The starting design was a helical minibinder of 67 residues, for which modelling found no reliable placement on its target, a bacterial mRNA interferase. All structures and binding effects described here were computed rather than measured, and may be mistaken.

The target sequence was: MGVVTDVAVSRGDIFLVALNPTRGQEIRKTRPCVVVSPDELNAHMGTFIVAPLTTGAYPYPFRVPCSFQGKEGHVVPDQLRTVDRERLVKRLGTLPNDTLHQLLTILQEMFAF

The starting binder sequence was: SELEELRREFRRAVAGLSPDQRRRARGEFAIFADLLEEAIREGSPARGLELVIEFLRRIIRRAEAAS

In the first mutant, arginine in place of Phe55, on the binder's third helix, increased predicted affinity. The binder now took a defined position, although Arg55 only grazed target Pro38, too little contact to explain the gain. This mutant became the current lead.

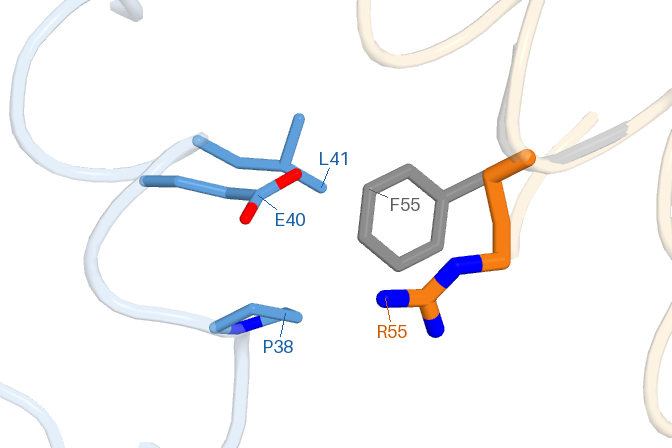
Arginine (orange) is shown in place of Phe55 (gray), with target Pro38, Glu40 and Leu41 (blue). The close-ups each come from a single predicted structure, whose polar contacts are dashed; the description keeps to bonds found in a majority of the models.

With tyrosine in place of Gln21 and isoleucine in place of Gly48, the binder was predicted to bind far less readily. In the current lead, Gln21 rested on target Phe113 and Gly48 skimmed target His44 and Met45. The mutant had no dependable pose, perhaps because of added bulk at either site, and was dropped.

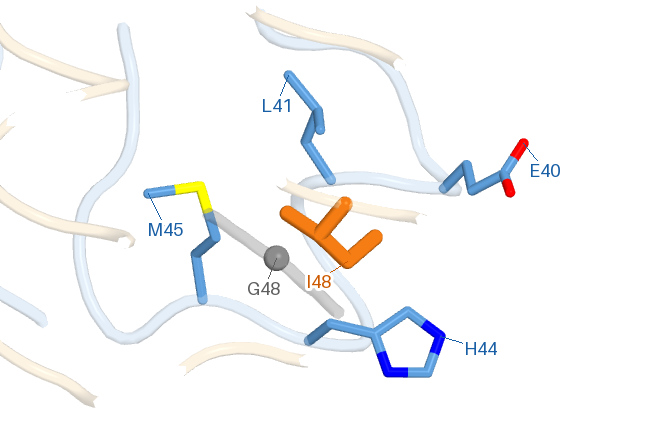
Isoleucine replaces Gly48 near target Glu40, Leu41, His44 and Met45.

For lysine in place of Glu38, on the second helix, the model gave greatly improved binding. Lysine kept glutamate's packing against target Thr47 and added hydrogen bonds to the side chain and backbone of target Thr82, which binder Asp34 now also engaged. A long hydrogen-bond donor seemed to suit this site, and the substitution was carried forward.

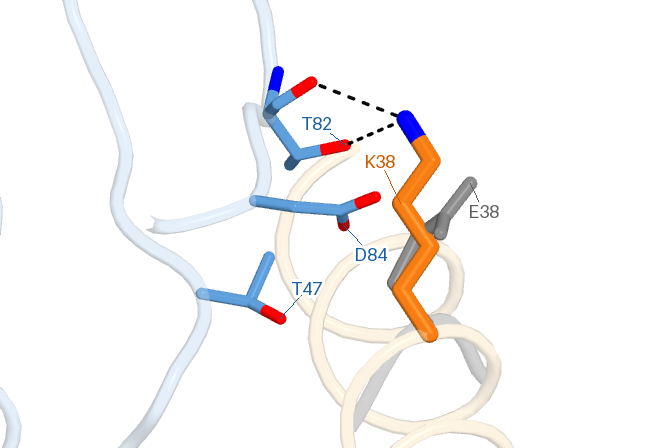
Lysine replaces Glu38 near target Thr47, Thr82 and Asp84.

Isoleucine in place of Leu35 was expected to make the binder a much looser partner. Leucine lay against target Met45, Thr47, Phe48, Ile49 and Thr82, whereas isoleucine missed Met45 and Phe48, and binder Ile31 left target Leu80 and Thr82. Branching nearer the backbone probably fitted this largely hydrophobic patch poorly, and leucine stayed.

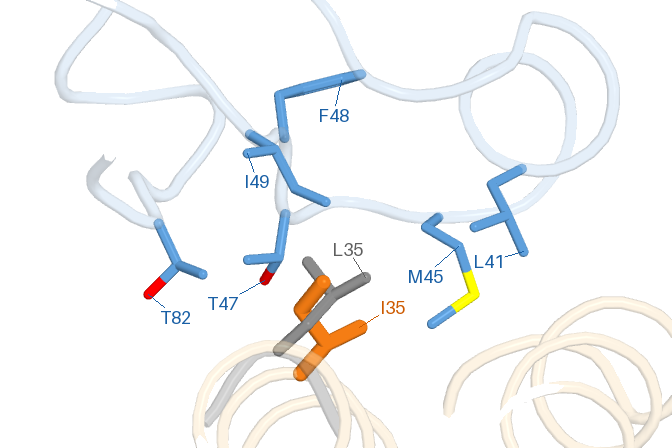
Isoleucine replaces Leu35 near target Met45, Thr47, Phe48 and Ile49.

Within the third helix, methionine in place of Leu51 left predicted affinity about the same. It preserved packing against target Glu40 and Leu41 but lost target His44, a contact that seemed dispensable. The current lead was retained.

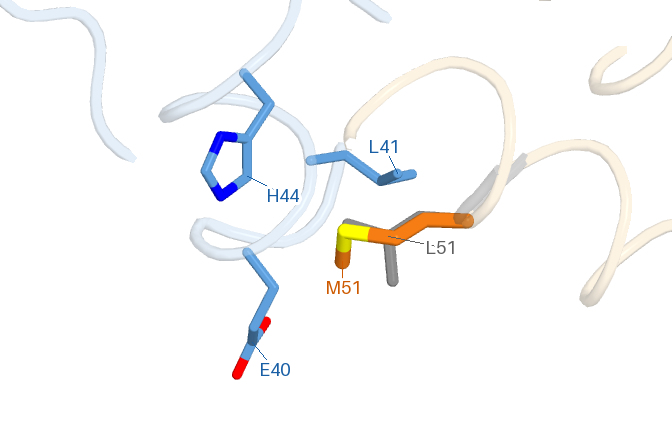
Methionine replaces Leu51 near target Glu40, Leu41 and His44.

Carrying tyrosine in place of Glu28 and histidine in place of Leu35, the binder bound far less readily in the model. Tyrosine leaned on target Phe111 as glutamate had. Histidine formed hydrogen bonds to target Thr47 but lost target Phe48, suggesting that polar bonds could not replace leucine's fit, though the two effects were not separated. Neither substitution was kept.

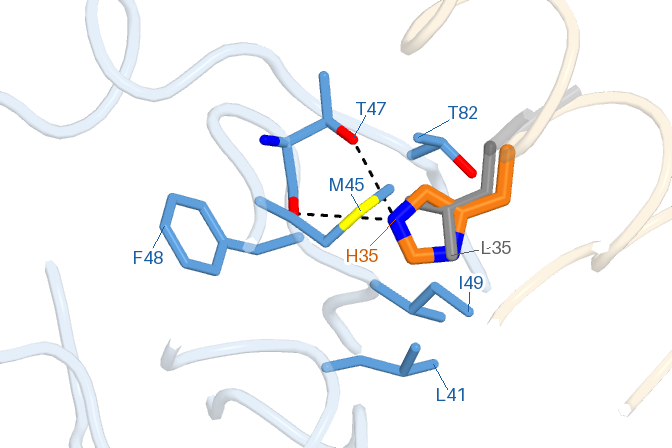
Histidine replaces Leu35 near target Met45, Thr47, Phe48 and Thr82.

Modelling indicated severely impaired binding for tryptophan in place of both Glu28 and Phe32, threonine in place of Lys38 and phenylalanine in place of Arg62. Binder Trp28 and Phe62 gained contact with target Phe113, and Trp32 with target Pro38, but the short threonine lacked lysine's hydrogen bonds to target Thr82. That loss may have outweighed the extra aromatic packing, and the mutant was discarded.

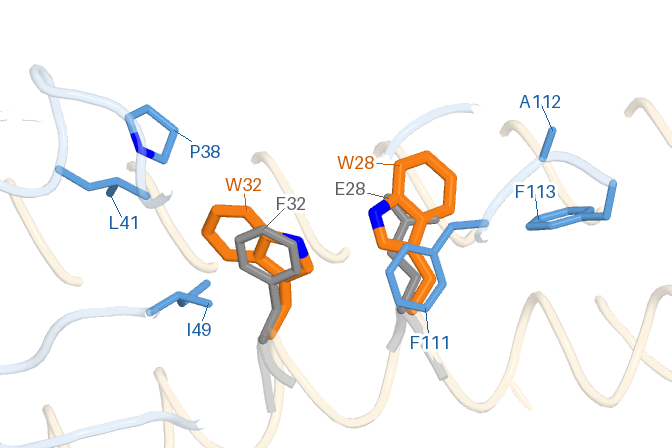
Tryptophans replace Phe32 and Glu28 near target Pro38, Ile49, Phe111 and Phe113.

Introducing tyrosine in place of both Arg24 and Asp34, phenylalanine in place of Leu49 and leucine in place of Arg62 gave a far looser predicted partner. Previously, Arg24 had hydrogen-bonded to the backbone of target Glu109 and Asp34 to target Thr82, while the other two made little or no contact. The mutant could not be placed reliably, possibly for want of those bonds, and was set aside.

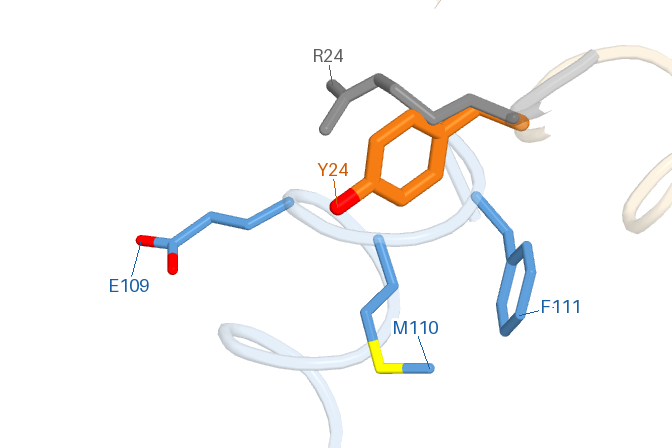
Tyrosine in place of Arg24 is overlaid on the earlier pose, near target Glu109, Met110 and Phe111.

Together, histidine in place of Arg24, asparagine in place of Leu35, threonine in place of Lys38 and valine in place of Arg62 sharply decreased computed affinity. They removed the side chains bonded to target Glu109 and Thr82 and made a central hydrophobic position polar. No settled pose emerged to show which mattered most, and the current lead stood.

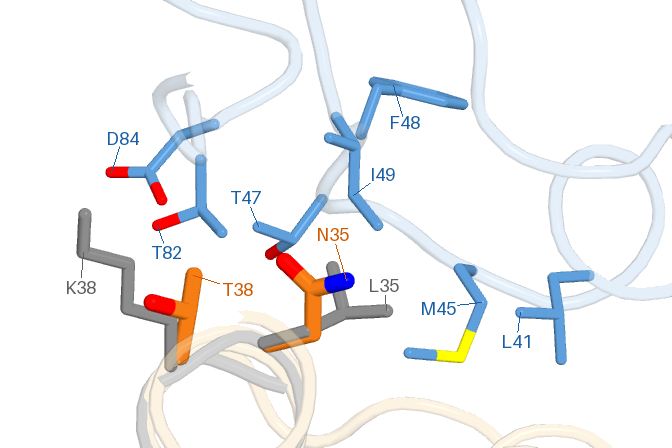
Asparagine in place of Leu35 and threonine in place of Lys38 are overlaid on the earlier pose, near target Thr47, Phe48 and Thr82.

A mutant bearing tryptophan in place of Phe32, phenylalanine in place of Leu35, glutamate in place of Lys38 and glutamine in place of Arg47 was predicted to bind much less readily. Both aromatic residues found packing, but Glu38 lost the hydrogen bonds to target Thr82 and brought a like charge close to target Asp84. Binder Gln47 also gave up arginine's salt bridge to target Glu40. These polar changes plausibly contributed, and none of the substitutions was kept.

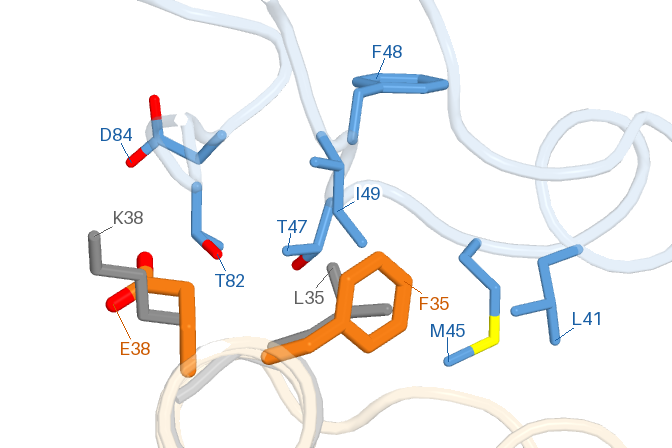
Phenylalanine replaces Leu35 and glutamate replaces Lys38 near target Thr47, Thr82 and Asp84.

The model returned greatly impaired binding for asparagine in place of Asp34 alone. Aspartate had packed against and hydrogen-bonded to target Thr82, whereas the mutant had no trustworthy placement. Since the two side chains are similar in size, the carboxylate itself appeared important, and aspartate was retained.

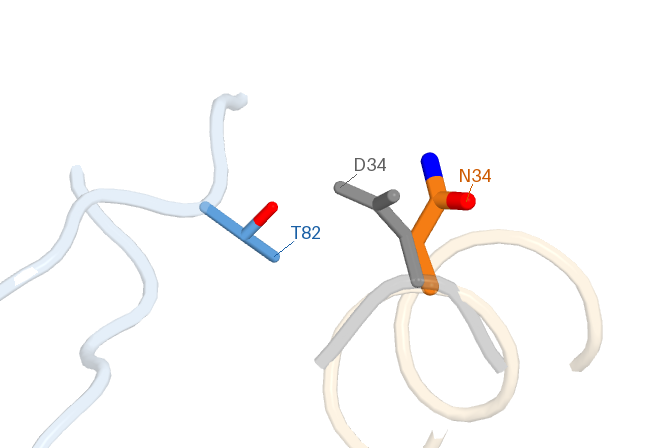
Asparagine replaces Asp34 near target Thr82.

With alanine in place of Glu28, the target was expected to find the binder an essentially unchanged partner. Alanine still touched target Phe111, implying that this contact needed no charge. Small additions elsewhere, including binder Leu17 against target Phe113, brought no clear benefit, and the current lead remained.

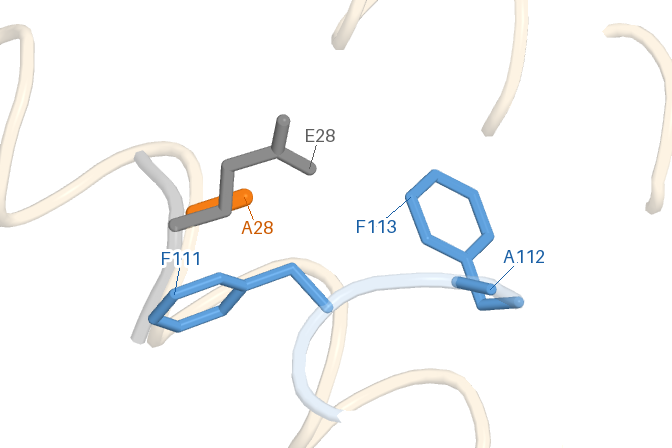
Alanine replaces Glu28 near target Phe111, Ala112 and Phe113.

Combining alanine in place of Glu28, glycine in place of Ala39, arginine in place of Glu42 and tyrosine in place of Arg55 increased predicted affinity. Binder Glu42 had sat beside the similarly charged target Asp84, while arginine formed salt bridges with target Asp84 and Glu86. Tyr55 turned a glancing contact into packing across target Pro38, Glu40 and Leu41, with a hydrogen bond to Glu40, although Gly39 retained little of alanine's contact with target Met45. Charge pairing and aromatic coverage were likely contributors, but neither was isolated. All four substitutions entered the current lead.

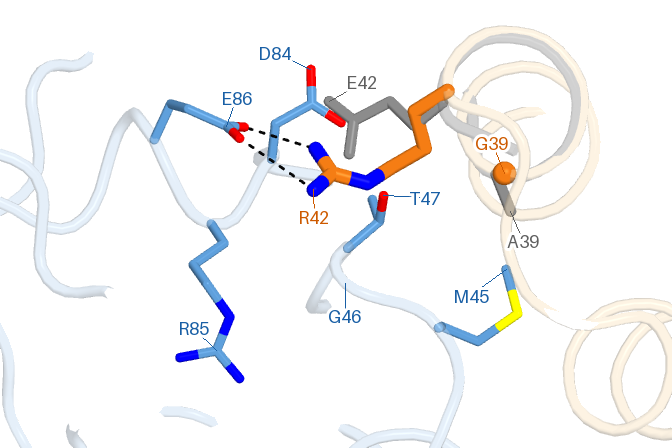
Arginine replaces Glu42 and glycine replaces Ala39 near target Met45, Gly46, Asp84 and Glu86.

Given serine in place of Lys38, the binder was modelled as binding less readily. Serine hydrogen-bonded to target Thr47 and Asp84, but both it and binder Asp34 were out of contact with target Thr82. The new bonds apparently did not compensate, and lysine stayed.

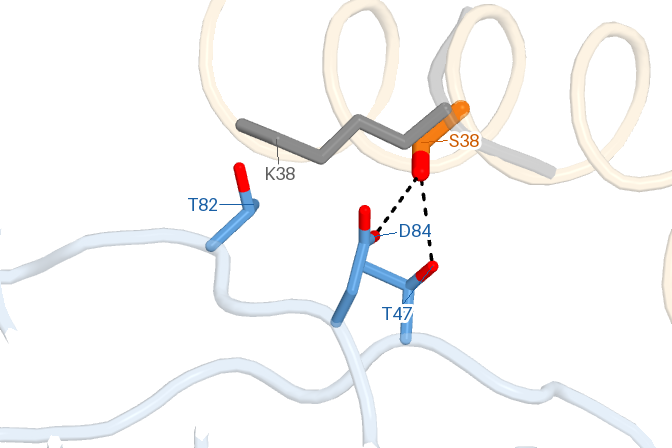
Serine replaces Lys38 near target Thr47, Thr82 and Asp84.

For glutamate in place of Ala28 with asparagine in place of Pro45, the computed result was improved binding. The restored glutamate met target Phe111 as alanine had. In the binder's loop, asparagine packed against and hydrogen-bonded to target His44, which proline had only brushed. Because exchanging glutamate and alanine had earlier been neutral, asparagine seemed the likelier cause, though it was never tested alone. Both were carried forward.

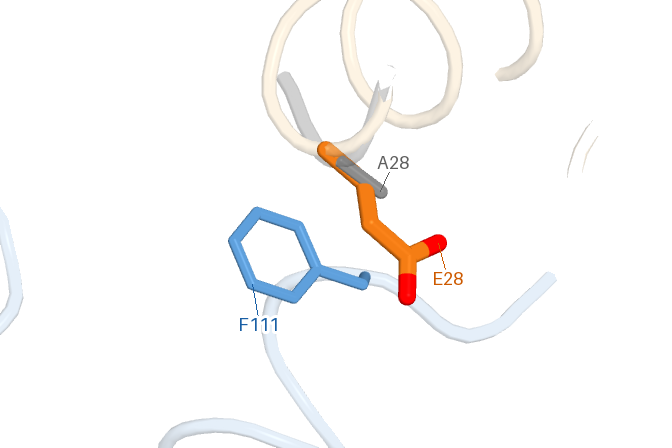
Glutamate replaces Ala28 near target Phe111.

Serine in place of Ala25, threonine in place of Leu35, leucine in place of Asn45 and aspartate in place of Arg47 made for a much looser partner in the model. Thr35 hydrogen-bonded to target Thr82 but abandoned target Thr47, Phe48 and Ile49. Binder Leu45 lost the hydrogen bond to target His44, binder Asp47 scarcely reached that residue, and Ser25 drew back from target Phe113. The cost may have been shared among these sites, and the mutant was rejected.

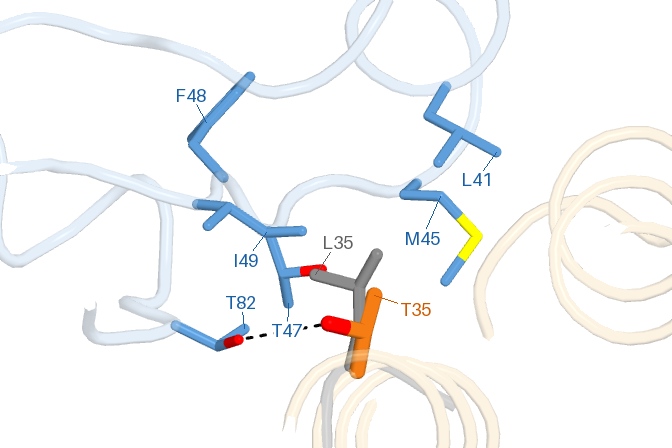
Threonine replaces Leu35 near target Thr47, Phe48, Ile49 and Thr82.

Within the second helix, aspartate in place of Phe32 and alanine in place of Arg42 greatly decreased predicted affinity. Phe32 had rested on target Ile49, a hydrophobic neighbour unlikely to favor a charge, and alanine could not reproduce arginine's salt bridges to target Asp84 and Glu86. Either change might explain why no reliable pose was found, and neither was kept.

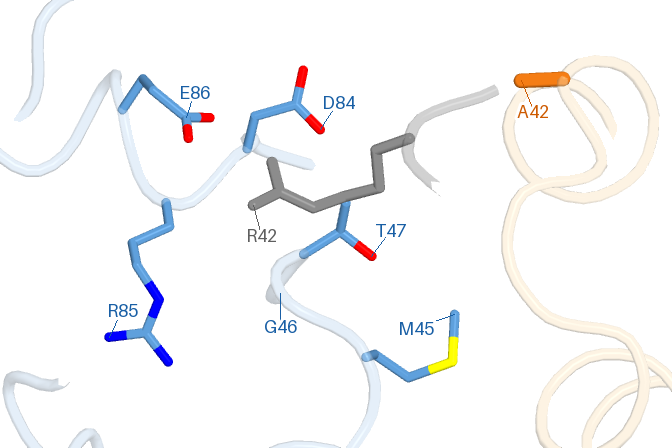
Alanine in place of Arg42 is overlaid on the earlier pose, near target Gly46, Asp84 and Glu86.

The best design overall therefore differed from the start by Lys38, Gly39, Arg42, Asn45 and Tyr55. It had a confidently modelled interface and far better predicted binding than the starting design.

Its sequence was: SELEELRREFRRAVAGLSPDQRRRARGEFAIFADLLEKGIRRGSNARGLELVIEYLRRIIRRAEAAS

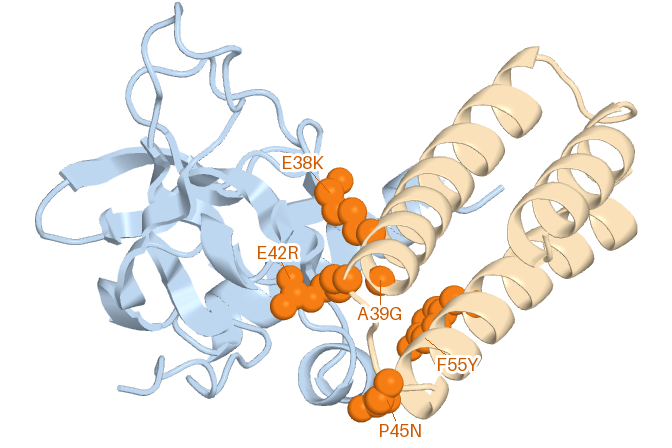
The final complex is shown with the target pale blue, the binder pale orange and the side chains that differ from the start as orange spheres.

Taken together, the predictions favored a binder whose second helix laid hydrophobic Ile31, Phe32 and Leu35 on the target strands around Ile49, with leucine preferred to every alternative tried at position 35. Beside this patch, they favored aspartate at 34 and lysine at 38, both hydrogen-bonded to target Thr82. The best combination also offered a positive side chain at 42 for target Asp84 and Glu86, a hydrogen-bonding amide at 45 for target His44, and tyrosine at 55 across target Pro38, Glu40 and Leu41, while binder Arg24 held the backbone near the target's C terminus. Binder positions 28 and 51 tolerated alanine and methionine, respectively. The predictions argued against neutralizing Asp34, shortening Lys38, presenting acidic residues to target Asp84, putting polar residues at 32 or 35, and adding aromatic bulk while giving up the bonds to target Thr82.